The surface this nanobody covered on its target, a FeoA family protein from Bacillales, had two characters. A greasy loop and the neighboring strands offered leucine, proline and aromatic side chains, while a helix and a nearby turn supplied a rim rich in arginine.

The target sequence: MKLTENFVGKQVRITDVSSVSDLVKRRLVDFGIMEGTVIKLKKTLPFGGPFTIESEGQWIAIRRREALNIQVEAVV

The starting nanobody: QVQLVESGGGLVQAGGSLRLSCAASERISGVLFMGWFRQAPGKEREFVAAILWYDGDTDYADSVKGRFTISRDNNKNTISLQMNSLKPEDTAVYYCAANAPELIGGKKEPYEHWGQGTQVTVSS

Folding the sequences together gives this model.
């Protein structure tokens, strides 16, 4: 499922980032985020705009278009 | 207390251009993004454009893509919005926003700082 299809505050595991731009991949790697990493969706705005995620207490924003290209799975 | 101040709004004819600016009164720690939202009379506020602070990546609403350009000025607390090929449907109050983590009740939560808005009116 896509990162954008999850409820705020839920933890998910990243399964595929092959379709995001190199810039976004580099940002994810800089924060230690790759396939297999567990993250939390912190905030989306009802008005649109970037998505905010958290990994190990660090926060990053991802533009909406790129968040659509991040695949995730539920964490039990 | 952080205040965001917009400037550059006004009246312009369709096809014209305007440049909006936004400055923060003091530094905001941990900014995730700064951006522009707008609200036309009788409508919901909507996203226009944002710049992601970590690496300067940009995000645009489909309705403005290719016509509007967001940038950071060399003054780290300032963003701008160059609006070209303006249409009457771009008429709205434009708000600057900054998104950052804040301690709220002892817990880090997303927080949005908002400006007071600047009117943009595009006549046909």
């Amino acid at each position: 499922m896509k990162l954008t299809e999850n409820f705020v505050g839920k933890q998910v595991r990243i399964t595929d980032v092959s379709s995001v731009s190199d810039l976004v991949k580099r940002r994810l790697v800089d924060f230690g985020i790759m396939e297999g990493t567990v993250i939390k969706l912190k905030k989306t705005l009802p008005f649109g705009g970037p998505f905010t995620i958290e990994s190990e207490g660090q926060w990053i924003a991802i533009r909406r278009r790129e968040a659509l290209n991040i695949q995730v799975e539920a964490v039990v | 207390q952080v205040q965001l101040v917009e400037s550059g709004g006004g009246l312009v004819q369709a096809g014209g251009s305007l440049r909006l600016s936004c400055a923060a009164s003091e530094r905001i720690s941990g900014v995730l993004f700064m951006g522009w939202f707008r609200q036309a009379p009788g409508k919901e506020r909507e996203f226009v454009a944002a710049i992601l602070w970590y690496d300067g990546d940009t995000d645009y609403a489909d309705s403005v893509k290719g016509r509007f350009t967001i940038s950071r000025d060399n003054n780290k607390n300032t963003i701008s919005l160059q609006m070209n090929s303006l249409k009457p449907e771009d008429t709205a109050v434009y708000y600057c926003a900054a998104n950052a983590p804040e301690l709220i009740g002892g817990k880090k939560e997303p927080y949005e700082h908002w400006g007071q808005g600047t009117q943009v009116t595009v006549s046909s």

All structures and binding effects described here were predicted by computer, and none was measured in a lab. Each mutant was built on the best design so far, called the reference, and compared with it.

The first mutant combined F33Y and Y54L. In the binder's CDR1 loop, F33 had rested on target L45 and P50, while Y54 in CDR2 lay against target R27, D30 and F31, hydrogen bonding to D30. Benchmarked against the reference, the mutant ranked far lower for predicted binding. It could not be placed reliably on the target, so there were no contacts to show which swap mattered.

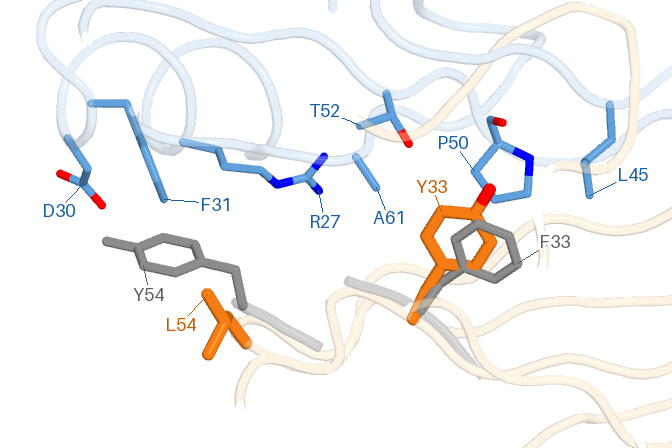
Y54L and F33Y laid onto the earlier pose near target R27, D30, F31, L45 and P50, with old side chains gray, new ones orange and target residues blue. In every panel, a dashed line is a polar contact in that particular model; the description keeps to bonds found in a majority of the models.

F33M came with P110Y, which replaced a CDR3 proline touching target K42, K43 and W59. The pair seemed to diminish modelled affinity sharply. The nanobody adopted a different pose, with M33 on target W59 and Y110 on target R27, D30 and F31. The new tyrosine may have competed for the patch that binder Y54 had occupied.

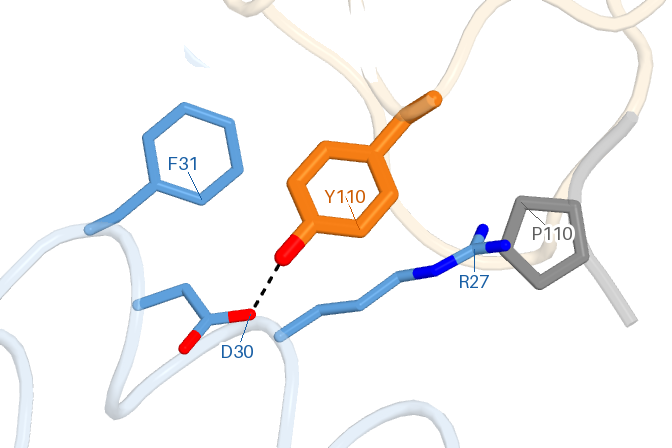
P110Y near target R27, D30 and F31, with the old binder laid onto the new pose.

F33D alone put an acid in place of the ring on target L45 and P50. Binding dropped steeply, per the model, and no dependable pose emerged. Burying a charge against these nonpolar side chains was probably costly.

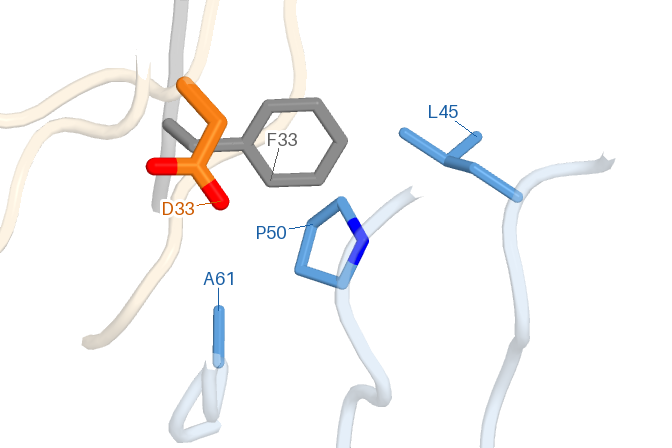
F33D beside target L45, P50 and A61.

L52P changed a CDR2 leucine nestled among target P50, A61, I62 and R63. With this swap, the nanobody was expected to bind much less strongly. Its placement became uncertain. Proline lacks both leucine's reach and a backbone NH, so it may have spoiled the packing and the shape of CDR2.

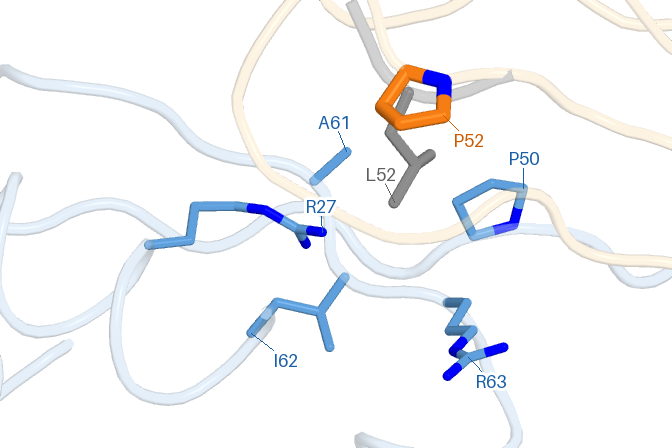
L52P laid onto the earlier pose near target P50, A61, I62 and R63.

N99V and P101V both sat in CDR3, where N99 had grazed target T52 and P101 had leaned on target W59. Predicted affinity turned out higher, and both swaps entered the reference. V99 reached target T44, and V101 stayed on W59. Binder K108 gained a backbone hydrogen bond to target W59 and binder W114 met target L45, although binder P110 and E112 lost their hold on target K43. A snugger nonpolar fit plausibly outweighed the lost E112 salt bridge, but neither valine could be credited alone.

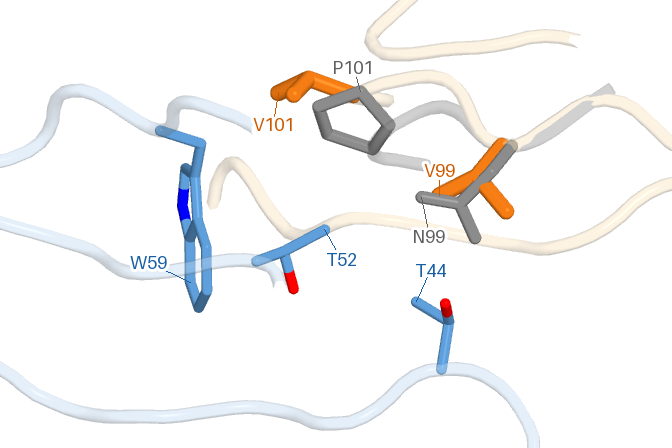
N99V and P101V with target T44, T52 and W59.

Next, Y54F removed the hydroxyl that bonded to target D30, and V99Y enlarged the valine on target T44. Against the new reference, this mutant ranked far lower for computed binding. Y99 found target K43, L45 and T52, while F54 kept target R27 and F31 but let go of D30. Binder D57 also lost its salt bridge to target R27, suggesting that the new CDR3 contacts could not make up for a loosened CDR2.

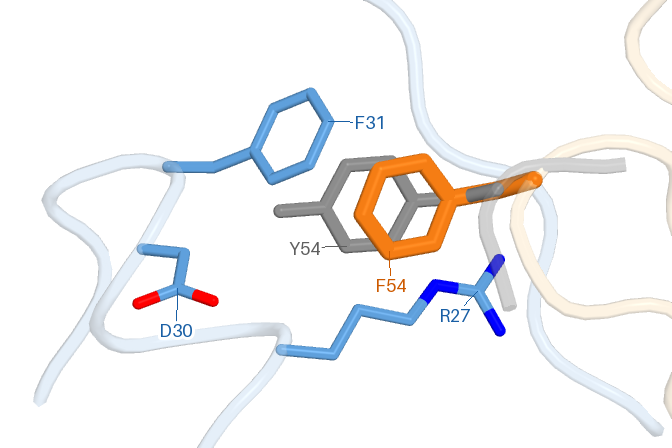
Y54F against target R27, D30 and F31.

Y54W put a larger ring where tyrosine had met target R27, D30 and F31. It appeared to cut predicted affinity severely. The tryptophan shifted to target L23 and R27 and bonded to the backbone of target A61, while binder D57 lost L23 and R27. The ring probably fitted the tyrosine's site poorly and disturbed its neighbors.

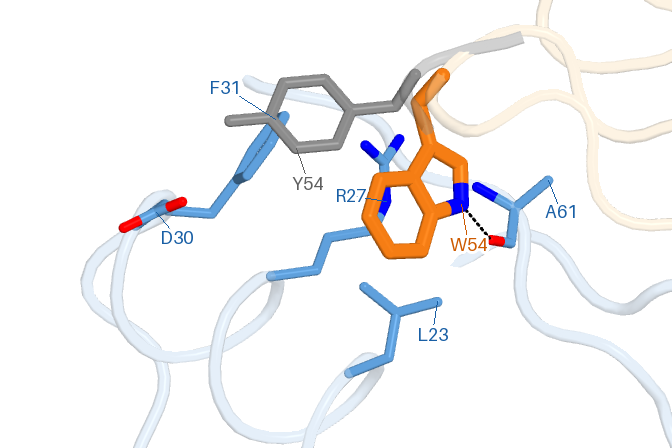
Y54W among target L23, R27, D30, F31 and A61.

Y54E brought an acid to that same stretch of target helix. Binding dropped, per the model, though less than with tryptophan. E54 only brushed target R27, and binder D57 again lost target L23 and R27. A flexible acid may have been easier to accommodate beside arginine, without replacing tyrosine's packing or its bond to target D30.

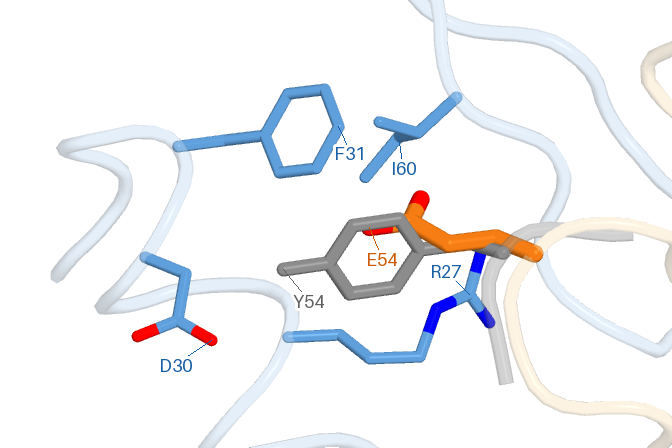
Y54E near target R27, D30, F31 and I60.

Y111K altered a CDR3 residue that made no lasting contact with the target. So edited, the nanobody was predicted to bind more strongly, and the swap was carried forward. The lysine did not settle on the target either, and binder D59 lost its hydrogen bond to the backbone of target R64. The contacts did not explain the gain.

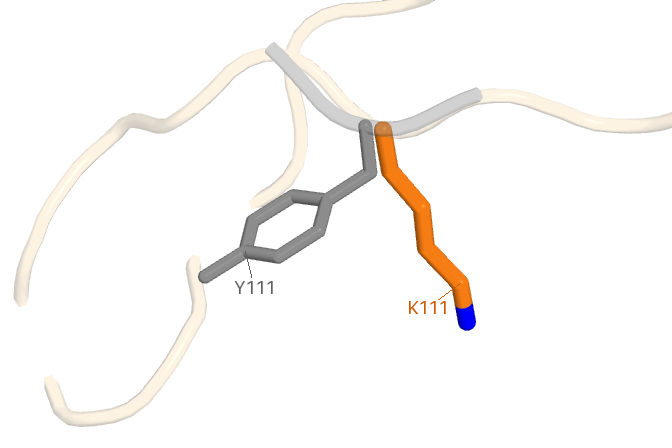
Y111K, with no target residue close enough to be drawn.

D57N neutralized the CDR2 aspartate that touched target L23 and formed salt bridges with target R27 and R63. Computed affinity came out far lower. N57 merely skimmed L23 and R63, and binder Y54 and D55 lost some packing too. Since asparagine is nearly the same size as aspartate, the missing charge was the likely cause.

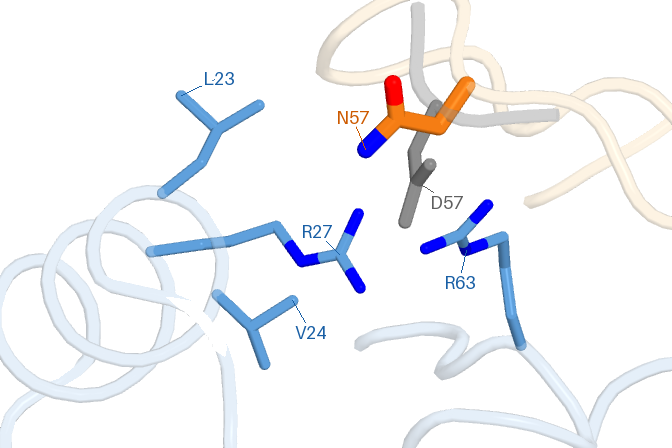
D57N with target L23, V24, R27 and R63.

D57W replaced the same bridging acid, alongside K108L in CDR3, where the backbone bonded to target W59. Compared with the reference, the pair ranked far lower for modelled binding. L108 kept that bond, and W57 spread over target L23, V24, R63 and E66. The salt bridges were gone, however, and binder F37 and W114 slipped off target F47. Bulk was apparently no substitute for charge, though K108L may have contributed.

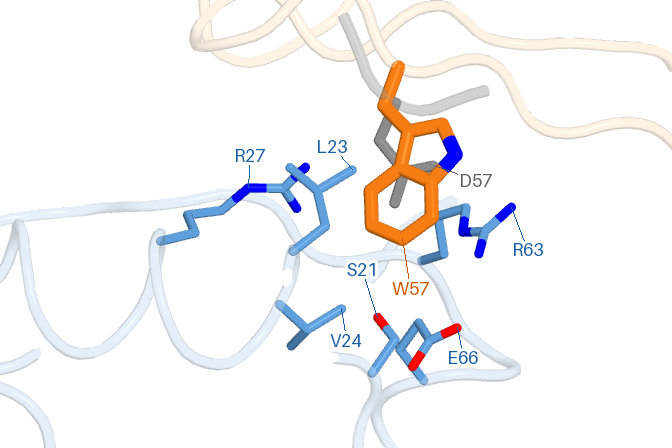
D57W among target L23, V24, R27, R63 and E66.

D59L and E112D changed a CDR2 residue lying against target R63 and a CDR3 residue against target L45. Together they seemed to diminish predicted affinity. L59 added target P50 and D112 kept L45, but binder L52 and D57 stopped packing against target R63. Disturbance around that arginine was a possible cause, with the share of each swap unknown.

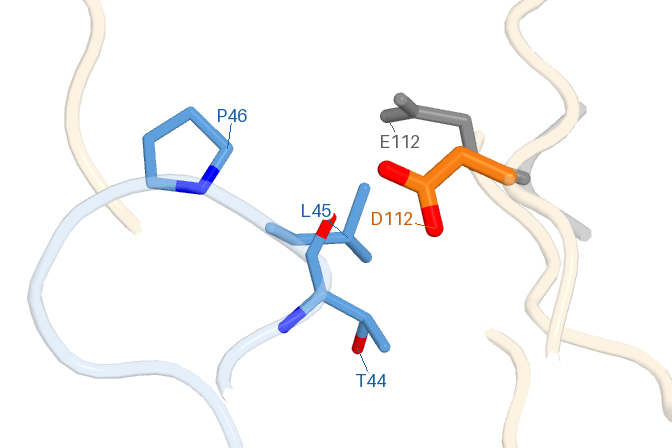
E112D beside target T44, L45 and P46.

F33G removed the ring on target L45 and P50, while Y54F took away the hydroxyl facing target D30. Binding fell heavily in the prediction. G33 made no stable contact, F54 held only target R27 and F31, and binder L52, D55 and D57 each lost some packing. Either swap, or both, could have been responsible.

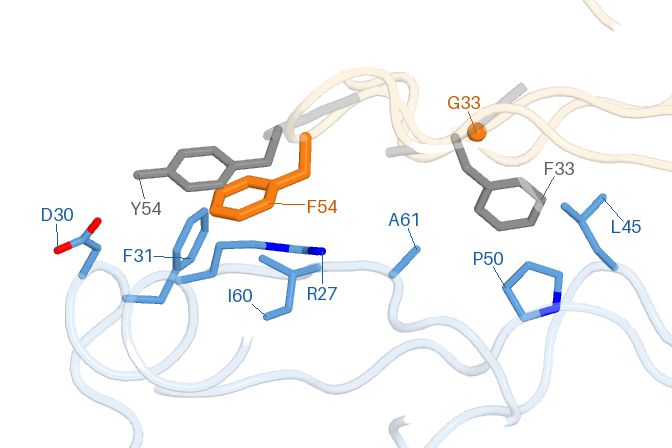
Y54F and F33G near target R27, D30, F31, L45 and P50.

D55Y was paired with P110F. In CDR2, D55 had touched target L23 and formed a salt bridge with target R27, while P110 sat on target K42, T44 and W59. With these swaps, the nanobody was expected to bind far less strongly. Y55 took over target R27 and the hydrogen bond to D30, both of which binder Y54 lost, and F110 met target K43, T52 and W59. The adjacent tyrosines may have competed for one site, at the price of a salt bridge.

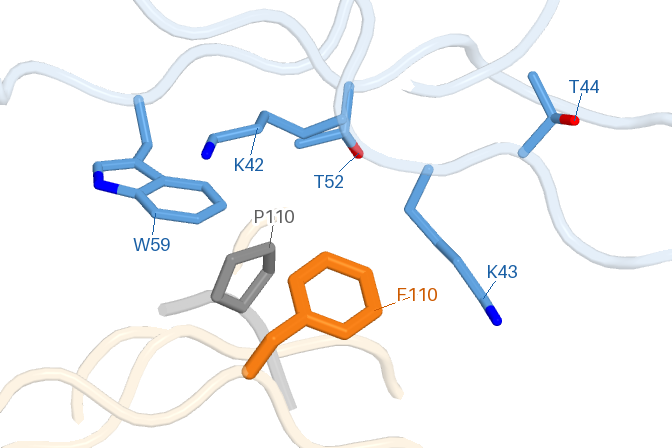
P110F with target K42, K43, T44, T52 and W59.

P110L changed only that proline on target K42, T44 and W59. Modelled affinity turned out lower. The leucine traded T44 for target K43 and T52, and hydrogen bonds appeared elsewhere, while binder L52 lost target R63. The contacts gave no clear explanation, but proline's rigidity may have helped shape CDR3.

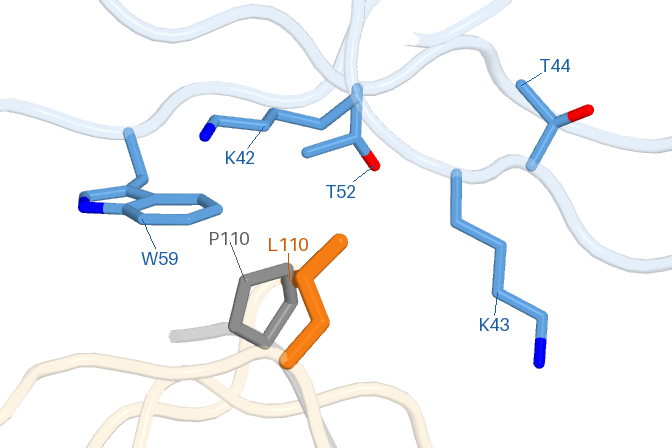
P110L with target K42, K43, T44, T52 and W59.

E112S shortened and neutralized the CDR3 glutamate beside target L45. Benchmarked against the reference, it ranked about equally for predicted binding and was not kept. The serine only grazed target T44 and L45, suggesting that the glutamate had contributed little.

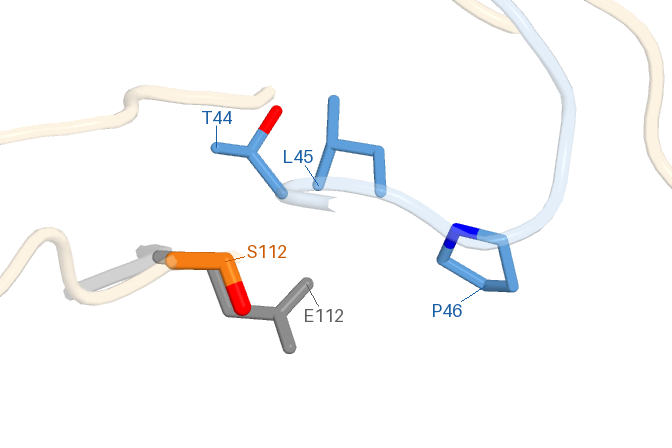
E112S beside target T44, L45 and P46.

D57S and D59R replaced the acid bridging target R27 and R63 and the acid resting on R63. They seemed to reduce computed affinity greatly. S57 hardly reached either arginine, and R59 stayed on R63 but brought its positive charge near target R65. Binder F37 and R45 also lost target F47. Lost attraction and added repulsion probably acted together.

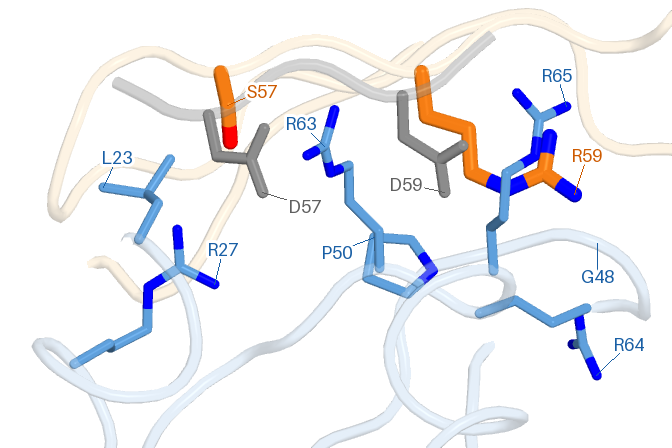
D57S and D59R near target L23, R27, R63, R64 and R65.

The best design overall carried N99V, P101V and Y111K. It ranked far above the start for predicted binding, with a confidently modelled interface.

Its sequence: QVQLVESGGGLVQAGGSLRLSCAASERISGVLFMGWFRQAPGKEREFVAAILWYDGDTDYADSVKGRFTISRDNNKNTISLQMNSLKPEDTAVYYCAAVAVELIGGKKEPKEHWGQGTQVTVSS

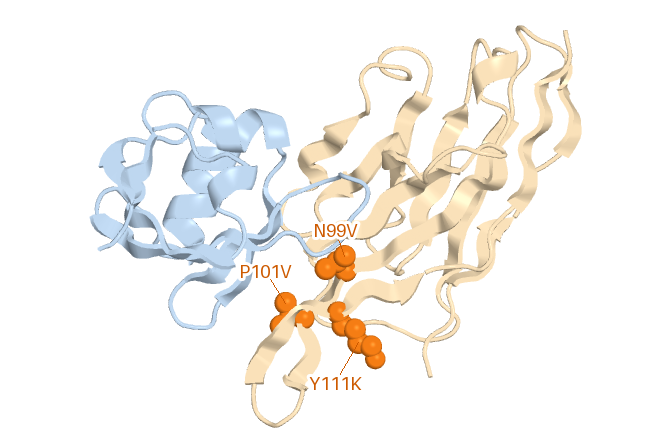
The whole final complex, with the target pale blue, the binder pale orange and the side chains changed by N99V, P101V and Y111K as orange spheres.

On the target's arginine rim, the predictions favored acids. The clearest case was binder D57, bridging target R27 and R63, with binder D55 alongside. They also favored tyrosine at binder position 54, offering a ring to the helix and a hydroxyl to target D30. Over the greasy loop, the preferred design kept hydrophobic side chains: binder F33 and L52 around target P50, and the unvaried framework residues F37, F47 and W114. In CDR3, the predictions favored the valine pair at 99 and 101, proline at 110 and, for unexplained reasons, lysine at 111, while position 112 tolerated serine. They argued against neutralizing D57, putting an acid at 33 or a proline at 52, and replacing Y54. Mutants that added bulky aromatics also fared badly in the model, even when the new rings found contacts of their own.